Designing a minibinder against a HIT domain protein

The target is a HIT domain-containing protein from Holosporaceae, with this sequence: MMALYDNNNPFAKIIRGEIPCDMLLEGTYCVIFHDINPQAKGHLLIVPKGFYTNFEDFLTNADETEILGFFKEVKEFLNKQNIKDGFRIITNQGKDAGQEIEHLHFHLLYGERLGSLKENPIS

The site is a patchwork of loops, helices and a short stretch of strand. The starting design is a 64-residue minibinder: MPRRFKVPLTREQFKKRLRKFVREFGRDREKVAEAARMYLYRRGLGPEDISEEEFQEVLREALQ

Predicted starting complex, target first:
């Protein structure tokens, strides 16, 4: 797939080492760091090191070893965090989901009650 | 400029992916090579990781 990837986005700059970042994890397949605008007491970003625009781009263009390695690494990180009362993992793709940065990332939210899945549920 | 964070790739994994490109594009060396370079780019891999000589050797093997 010939997805247009914008090399000037903040996550690409962090991955290239052009912007300093305090990594909680510098893994084989991902990096994990704090969101600068936290939406919960715990709010981390889990970012694949490979250059993929979104979840569909990752599933389409990454090798199975990269995909599996990413999720295994996330699993190992979550085990170490020992979050007792649960967490939410979100990735946003496209305008309706409010994706602002066109580099695949997952929000990890925890540490408090997170509310309904959607602010105004239908029905 | 070399990228700080790289997704590891073995020679055999690279050749396996190139053979997938050959199935997709046929034995069109130029199209397979272009796809292979984009594949390496996404993983942060450049000439410091895979020399041009090694790239061409793996490409030749995949096209056999």
């Amino acid at each position: 797939m010939m997805a247009l990837y914008d090399n000037n986005n903040p996550f690409a700059k962090i991955i290239r080492g052009e912007i300093p970042c305090d990594m909680l994890l510098e893994g084989t397949y991902c990096v994990i760091f704090h969101d600068i605008n936290p939406q919960a007491k715990g709010h981390l970003l889990i970012v694949p090191k490979g250059f993929y625009t979104n979840f569909e781009d990752f599933l389409t263009n990454a090798d199975e070893t990269e995909i599996l390695g990413f999720f295994k690494e996330v699993k190992e990180f979550l085990n170490k965090q020992n979050i007792k009362d649960g967490f939410r993992i979100i990735t946003n793709q496209g305008k309706d989901a409010g994706q602002e940065i066109e580099h695949l990332h997952f929000h990890l939210l925890y540490g408090e009650r997170l509310g309904s899945l959607k602010e105004n549920p239908i029905s | 400029m070399p990228r700080r964070f790289k997704v590891p790739l073995t020679r055999e994994q690279f050749k396996k992916r190139l053979r997938k490109f050959v199935r997709e594009f046929g034995r069109d060396r130029e199209k397979v090579a272009e796809a292979a370079r984009m594949y390496l780019y996404r993983r942060g891999l450049g000439p410091e990781d895979i020399s041009e000589e090694e790239f061409q050797e793996v490409l030749r093997e995949a096209l056999q």

The binder's N-terminal loop lies across target residues I15, R16, E26, T28, Y29 and K49. Its helices face the target's aromatic F51 and Y52 and acidic D57, D63 and E66. All structures and binding changes described here are computed, and none has been checked by experiment. Each variant is built on the best design so far, called the working design, and compared with it.

The first replacement is R43K, in the binder's second helix, where the arginine forms salt bridges with target D63 and E66. The variant is predicted to bind better and becomes the working design. Lysine keeps those bridges, while the N-terminal loop exchanges some contacts: binder R3 leaves target R16 and F51, and binder P8 gains target Y29. The shorter cation may fit this acidic patch more comfortably.

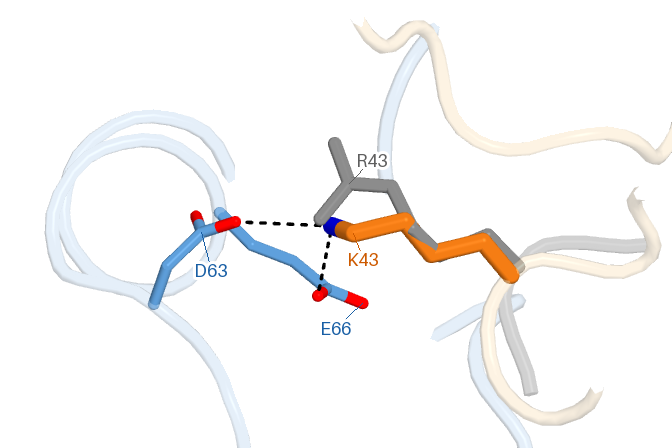
R43K beside target D63 and E66, with the old side chain gray, the new one orange and target residues blue. Only one of the repeated predictions is pictured each time, with dashes for its possible hydrogen bonds; the text goes by what most predictions agree on, which may be fewer bonds.

G44W enlarges a binder loop residue that only grazes target F51. Predicted binding is about the same, so glycine stays. The tryptophan rests against target N7, A12, R16 and F51 and hydrogen-bonds to the backbone of target K49. The contacts do not explain why this added surface brings no gain.

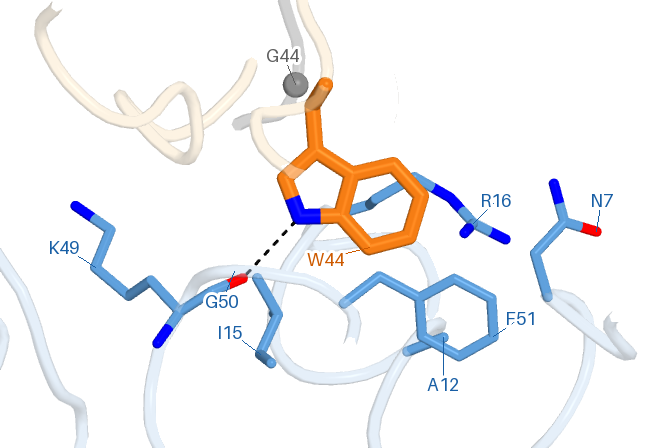
G44W among target N7, A12, R16, K49 and F51.

R17Y/R42M replaces an arginine in each of the binder's first two helices. R17 hydrogen-bonds to the backbone of target N61. R42 hydrogen-bonds to the backbone of target F51 through both main chain and side chain, lies against target Y52 and N61, and pairs with target D57. The variant comes out far behind in the prediction. It cannot be placed reliably on the target, perhaps because polar links are lost, though the two effects cannot be separated.

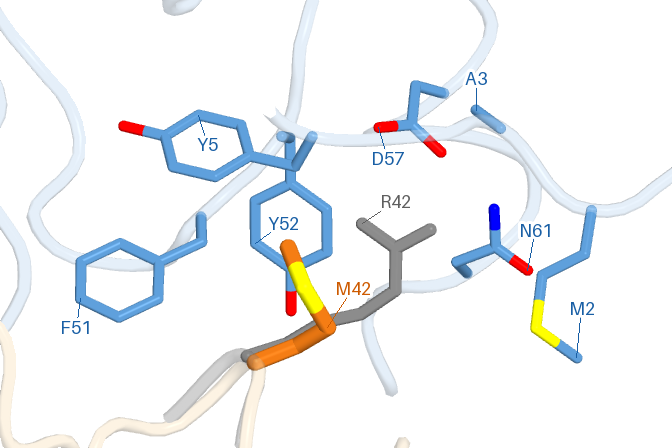
R42M near target F51, Y52, D57 and N61, with the variant laid onto the earlier design's pose.

K6D reverses the charge of a binder loop residue in light contact with target T28 and K49. Predicted binding is much weaker, and no dependable binding mode emerges. Such slight contacts do not explain the loss, but an added negative charge may be unwelcome at a site rich in acids.

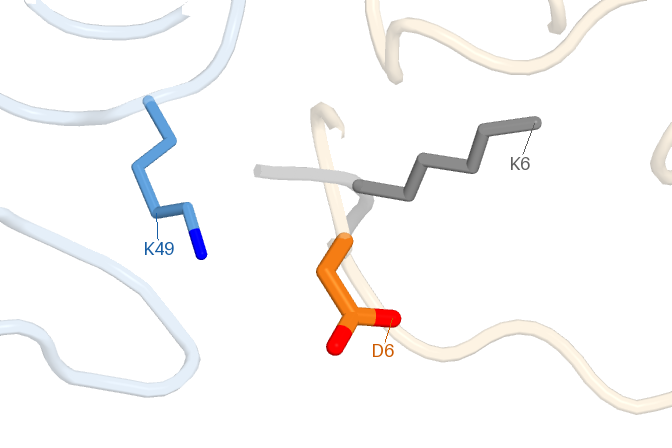
K6D beside target K49.

R42N shortens the binder arginine that engages target F51, Y52, D57 and N61. This is predicted to weaken binding greatly. Asparagine keeps the main-chain hydrogen bond with F51 and the contact with Y52, but loses the side-chain hydrogen bond, the N61 contact and the D57 salt bridge. The position appears to need reach and positive charge.

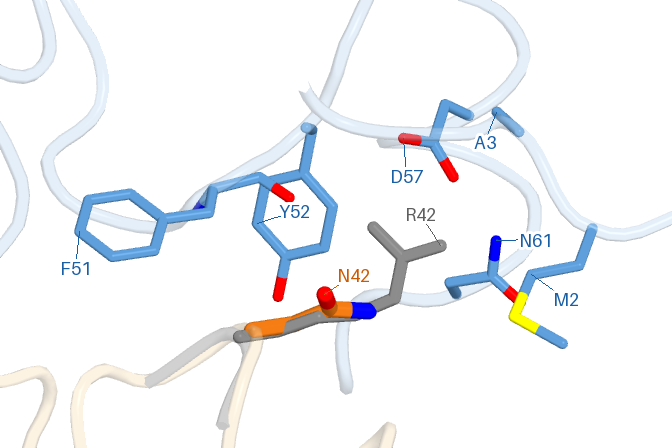
R42N with target F51, Y52, D57 and N61.

In the binder's N-terminal loop, P8S replaces a proline resting on target T28 and Y29. The variant is predicted to bind far worse, and its position on the target is uncertain. Proline offers a nonpolar ring and restrains the backbone, so serine may give up both packing and loop shape.

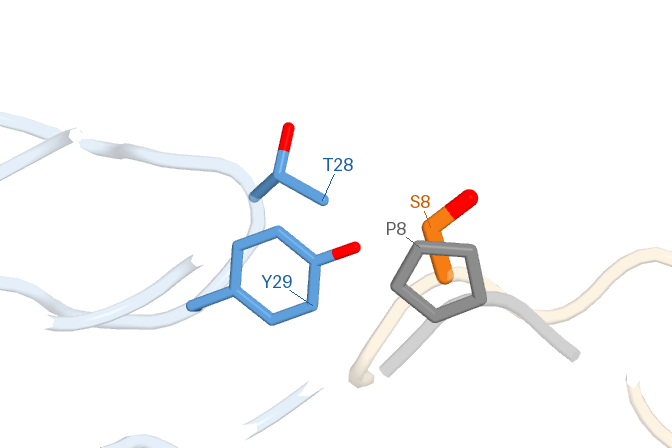
P8S beside target T28 and Y29.

P2V/R42K changes a binder proline that brushes target R16, together with the arginine that meets target F51, Y52, D57 and N61. The pair comes out behind in the prediction. Valine makes no lasting contact, while lysine keeps the F51 hydrogen bonds and the D57 salt bridge but loses N61. Lysine may be only a partial substitute for arginine's flat guanidinium group, although P2V could share the blame.

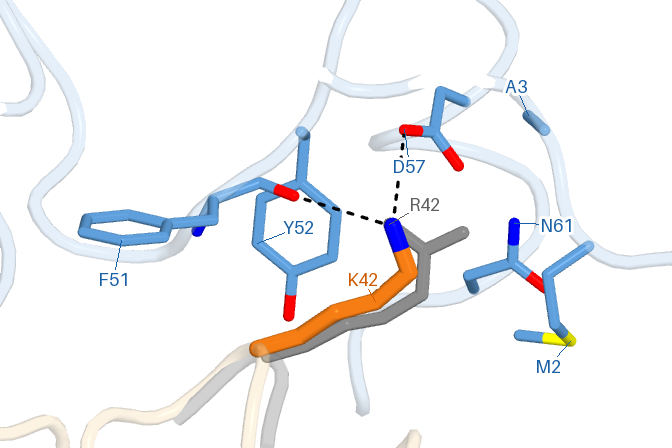
R42K with target F51, Y52, D57 and N61.

K43A trims away the binder side chain that pairs with target D63 and E66. Predicted binding is far weaker, with no trustworthy arrangement of the complex. Since arginine and lysine both form these salt bridges, positive charge is probably the main requirement here.

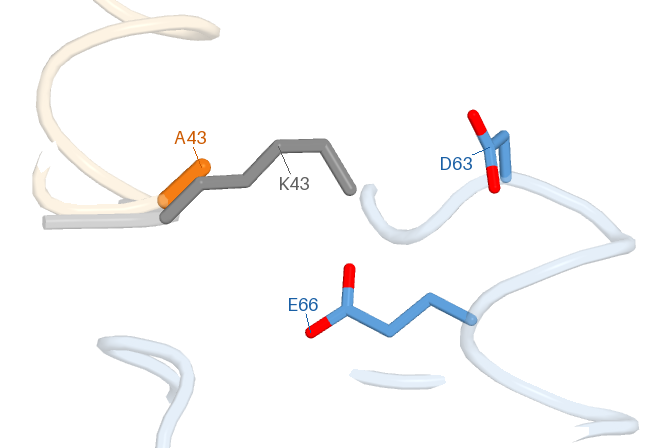
K43A beside target D63 and E66.

Binder R4 forms a salt bridge with target E26, and its backbone hydrogen-bonds to target K49. The replacement R4W is predicted to weaken binding. Tryptophan finds no stable partner and both interactions disappear, suggesting that a bulky neutral ring suits this charged spot poorly.

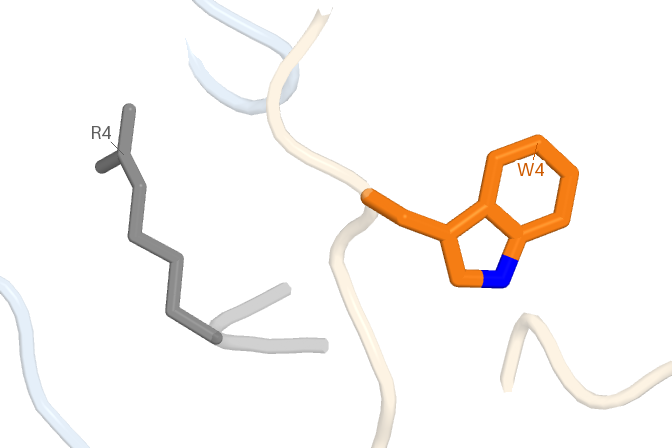
R4W, with the old binder laid onto the new pose and no target residue close enough to draw.

R17L puts leucine in the binder's first helix, where arginine hydrogen-bonds to the backbone of target N61. The prediction places this variant far behind. Leucine has no consistent contact with the target, probably because it is shorter and its side chain cannot donate a hydrogen bond.

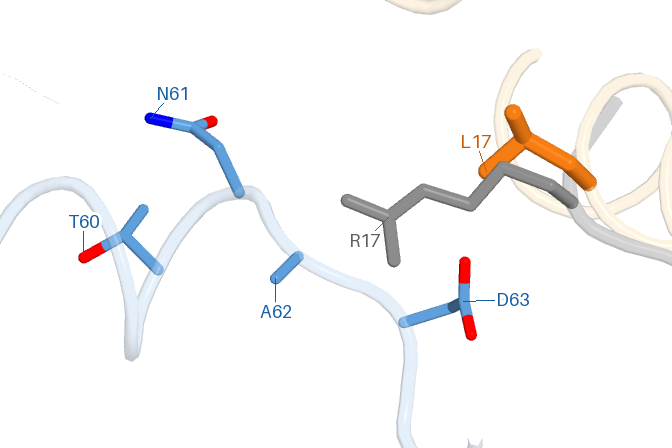
R17L near target T60, N61, A62 and D63.

Y39F removes the hydroxyl from a tyrosine in the binder's second helix that lies against target D63 and hydrogen-bonds to it. Predicted binding is stronger, and Y39F joins R43K in the working design. The ring still meets D63, while binder F5, Q13 and K16 gain contacts with target F51, T65 and E64, respectively. The lost hydrogen bond may have been worth little in competition with water, and its removal may let the binder settle differently.

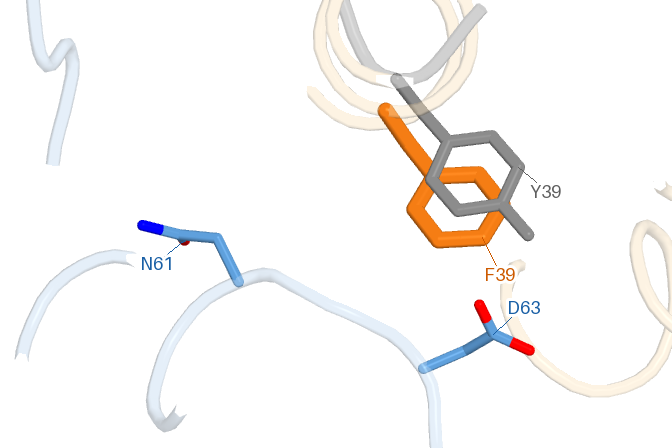
Y39F beside target N61 and D63.

R42M, now made alone, replaces the binder arginine contacting target F51, Y52, D57 and N61. It is predicted to bind much worse, and the model settles on no reliable placement. Methionine is long but uncharged, so length alone seems insufficient.

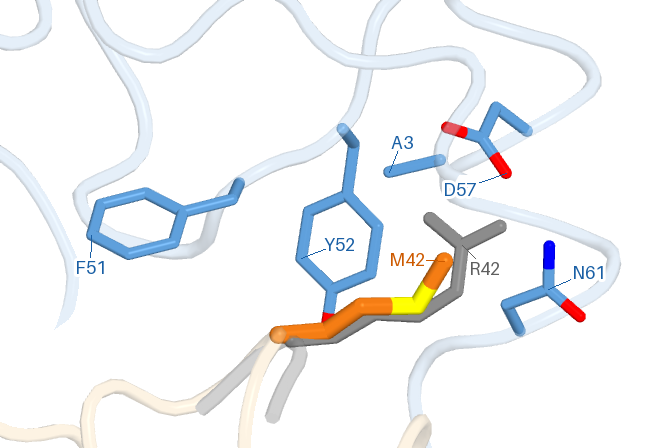
R42M with target F51, Y52, D57 and N61.

V7K introduces a charge where the binder's valine nestles against target Y29, K49 and E66. This replacement is predicted to weaken binding sharply, leaving the bound geometry unresolved. Despite the nearby E66, the spot probably prefers a compact nonpolar group, and target K49 may repel another lysine.

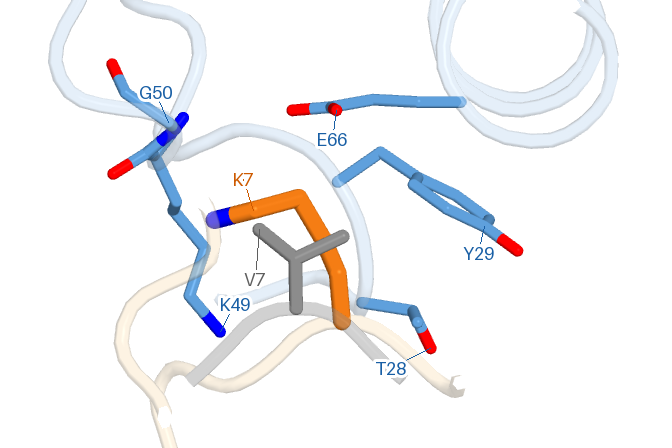
V7K among target T28, Y29, K49 and E66.

Y41F takes the hydroxyl from a binder tyrosine that leans on target F51. The variant comes out about level in the prediction, and the working design keeps tyrosine. Phenylalanine makes the same contact, which suggests that the hydroxyl contributes little.

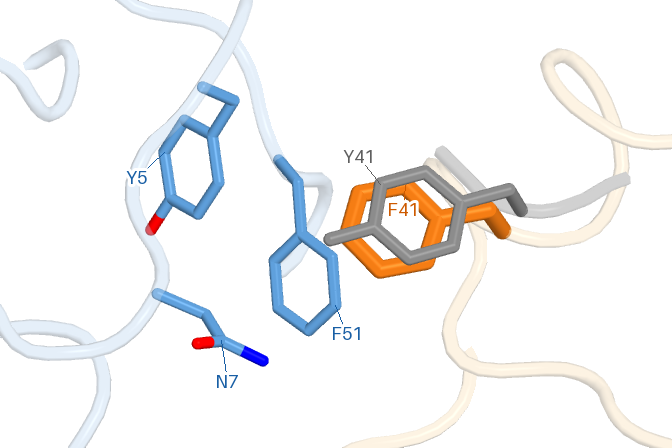
Y41F near target Y5, N7 and F51.

R42Y/K43R alters neighboring binder residues, the first contacting target F51, Y52, D57 and N61, and the second target D63 and E66. Predicted binding is much weaker, and the new contacts cannot be assigned with confidence. Arginine at 43 formed its salt bridges in the starting design, so the loss of R42 is the likelier main cause, although undoing R43K may add to it.

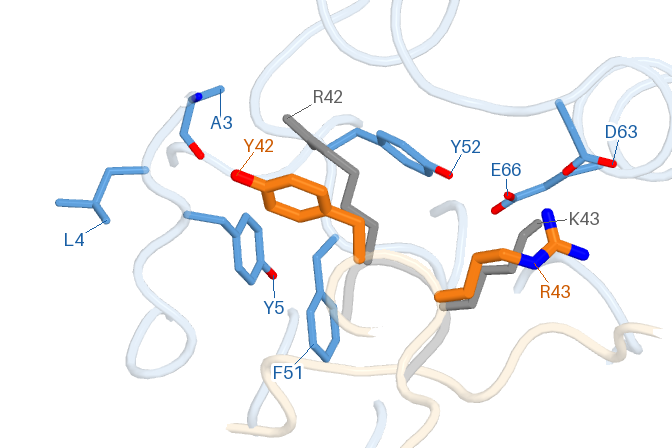
R42Y/K43R near target F51, Y52, D63 and E66, with the variant laid onto the earlier design's pose.

Y41M/R42N replaces the binder ring resting on target F51 and the adjacent arginine that reaches target D57. The variant is predicted to bind worse. Methionine only skims F51, and asparagine again keeps just the main-chain bond with F51 and contact with target Y52. The loss is consistent with that of R42N alone, but the contacts do not explain why it is milder, and the working design has changed in between.

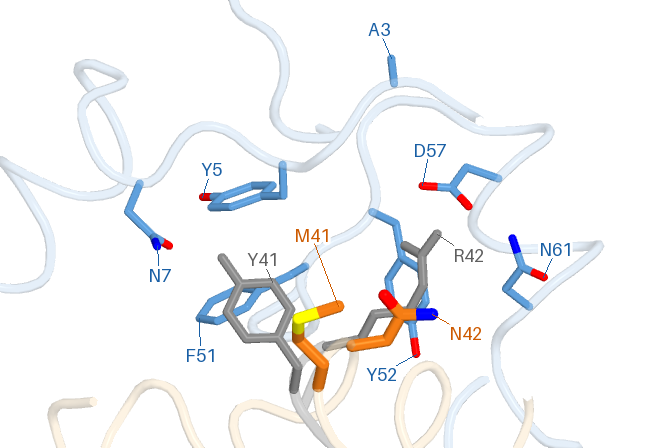
Y41M/R42N with target F51, Y52, D57 and N61.

F5A/E34K shrinks a binder loop residue lying against target I15, R16 and F51, and reverses a charge in the second helix that scarcely reaches target M2. The variant comes out ahead in the prediction, and both replacements enter the working design. Alanine still meets I15 and R16, while the lysine has no persistent contact. Binder M1 now reaches target F51 and binder P2 rests on target R16, although binder K16 loses its salt bridge with target E64. A smaller residue may let the N-terminus lie closer, or the added positive charge may suit the acidic site; neither replacement can be credited alone.

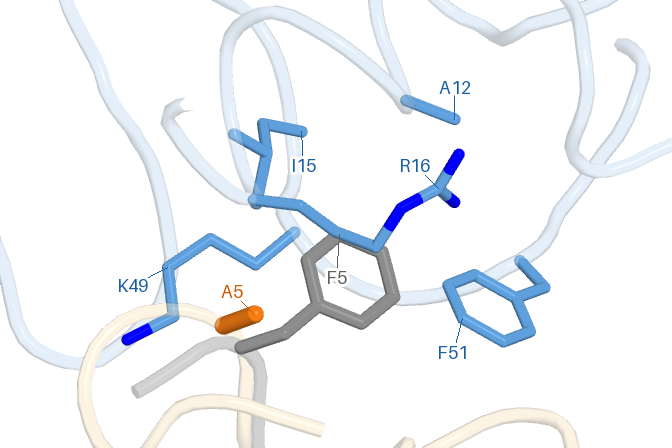
F5A among target A12, I15, R16, K49 and F51.

R4S shortens the binder arginine that lies along target E26, pairs with its charge and makes a backbone hydrogen bond to target K49. Predicted binding is weaker, so arginine stays. Serine only brushes K49, and binder M1 and P2 lose their packing. Binder R3 takes over the E26 salt bridge, which suggests that the loop shifts without fully making up the loss.

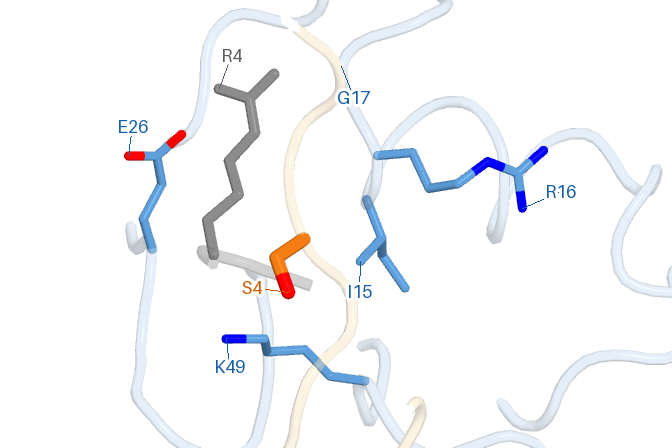
R4S near target I15, R16, G17, E26 and K49.

The best design overall carries F5A/E34K/Y39F/R43K. It is predicted to bind far better than the starting design, and its interface is modelled with confidence. Its sequence is: MPRRAKVPLTREQFKKRLRKFVREFGRDREKVAKAARMFLYRKGLGPEDISEEEFQEVLREALQ

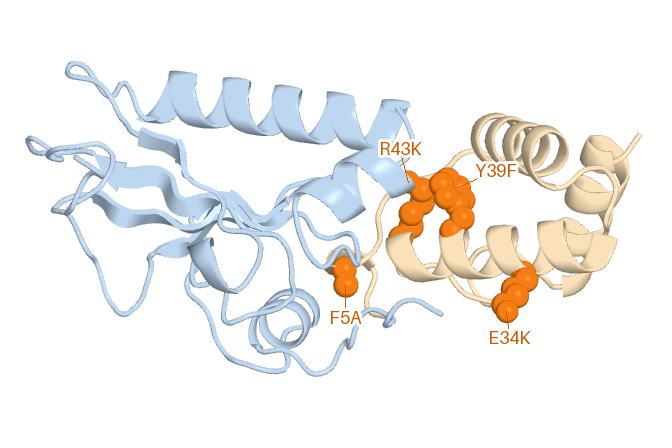
The final complex, with the target pale blue, the binder pale orange and the side chains that differ from the start as orange spheres.

Against this target, the predictions favor a binder that presents positive side chains to the acidic residues and exposed backbone of the site. Binder position 42 does best as arginine, joining the backbone of target F51 to target D57; every variant that replaces it falls behind. Position 43 calls for a cation facing target D63 and E66, with lysine preferred. Arginine is also favored at position 17, beside the target backbone at N61 and A62, and at position 4, opposite target E26.

Around these polar anchors, the predictions favor modest nonpolar packing: binder V7 and P8 against target Y29 and its neighbors, phenylalanine at 39 against target D63, and either tyrosine or phenylalanine at 41 against target F51. Alanine at 5 and lysine at 34 are supported only as a pair, and tryptophan at 44 brings no clear benefit. The changes to avoid are neutral replacements for the anchoring cations, aspartate at 6, lysine at 7 and serine in place of the proline at 8.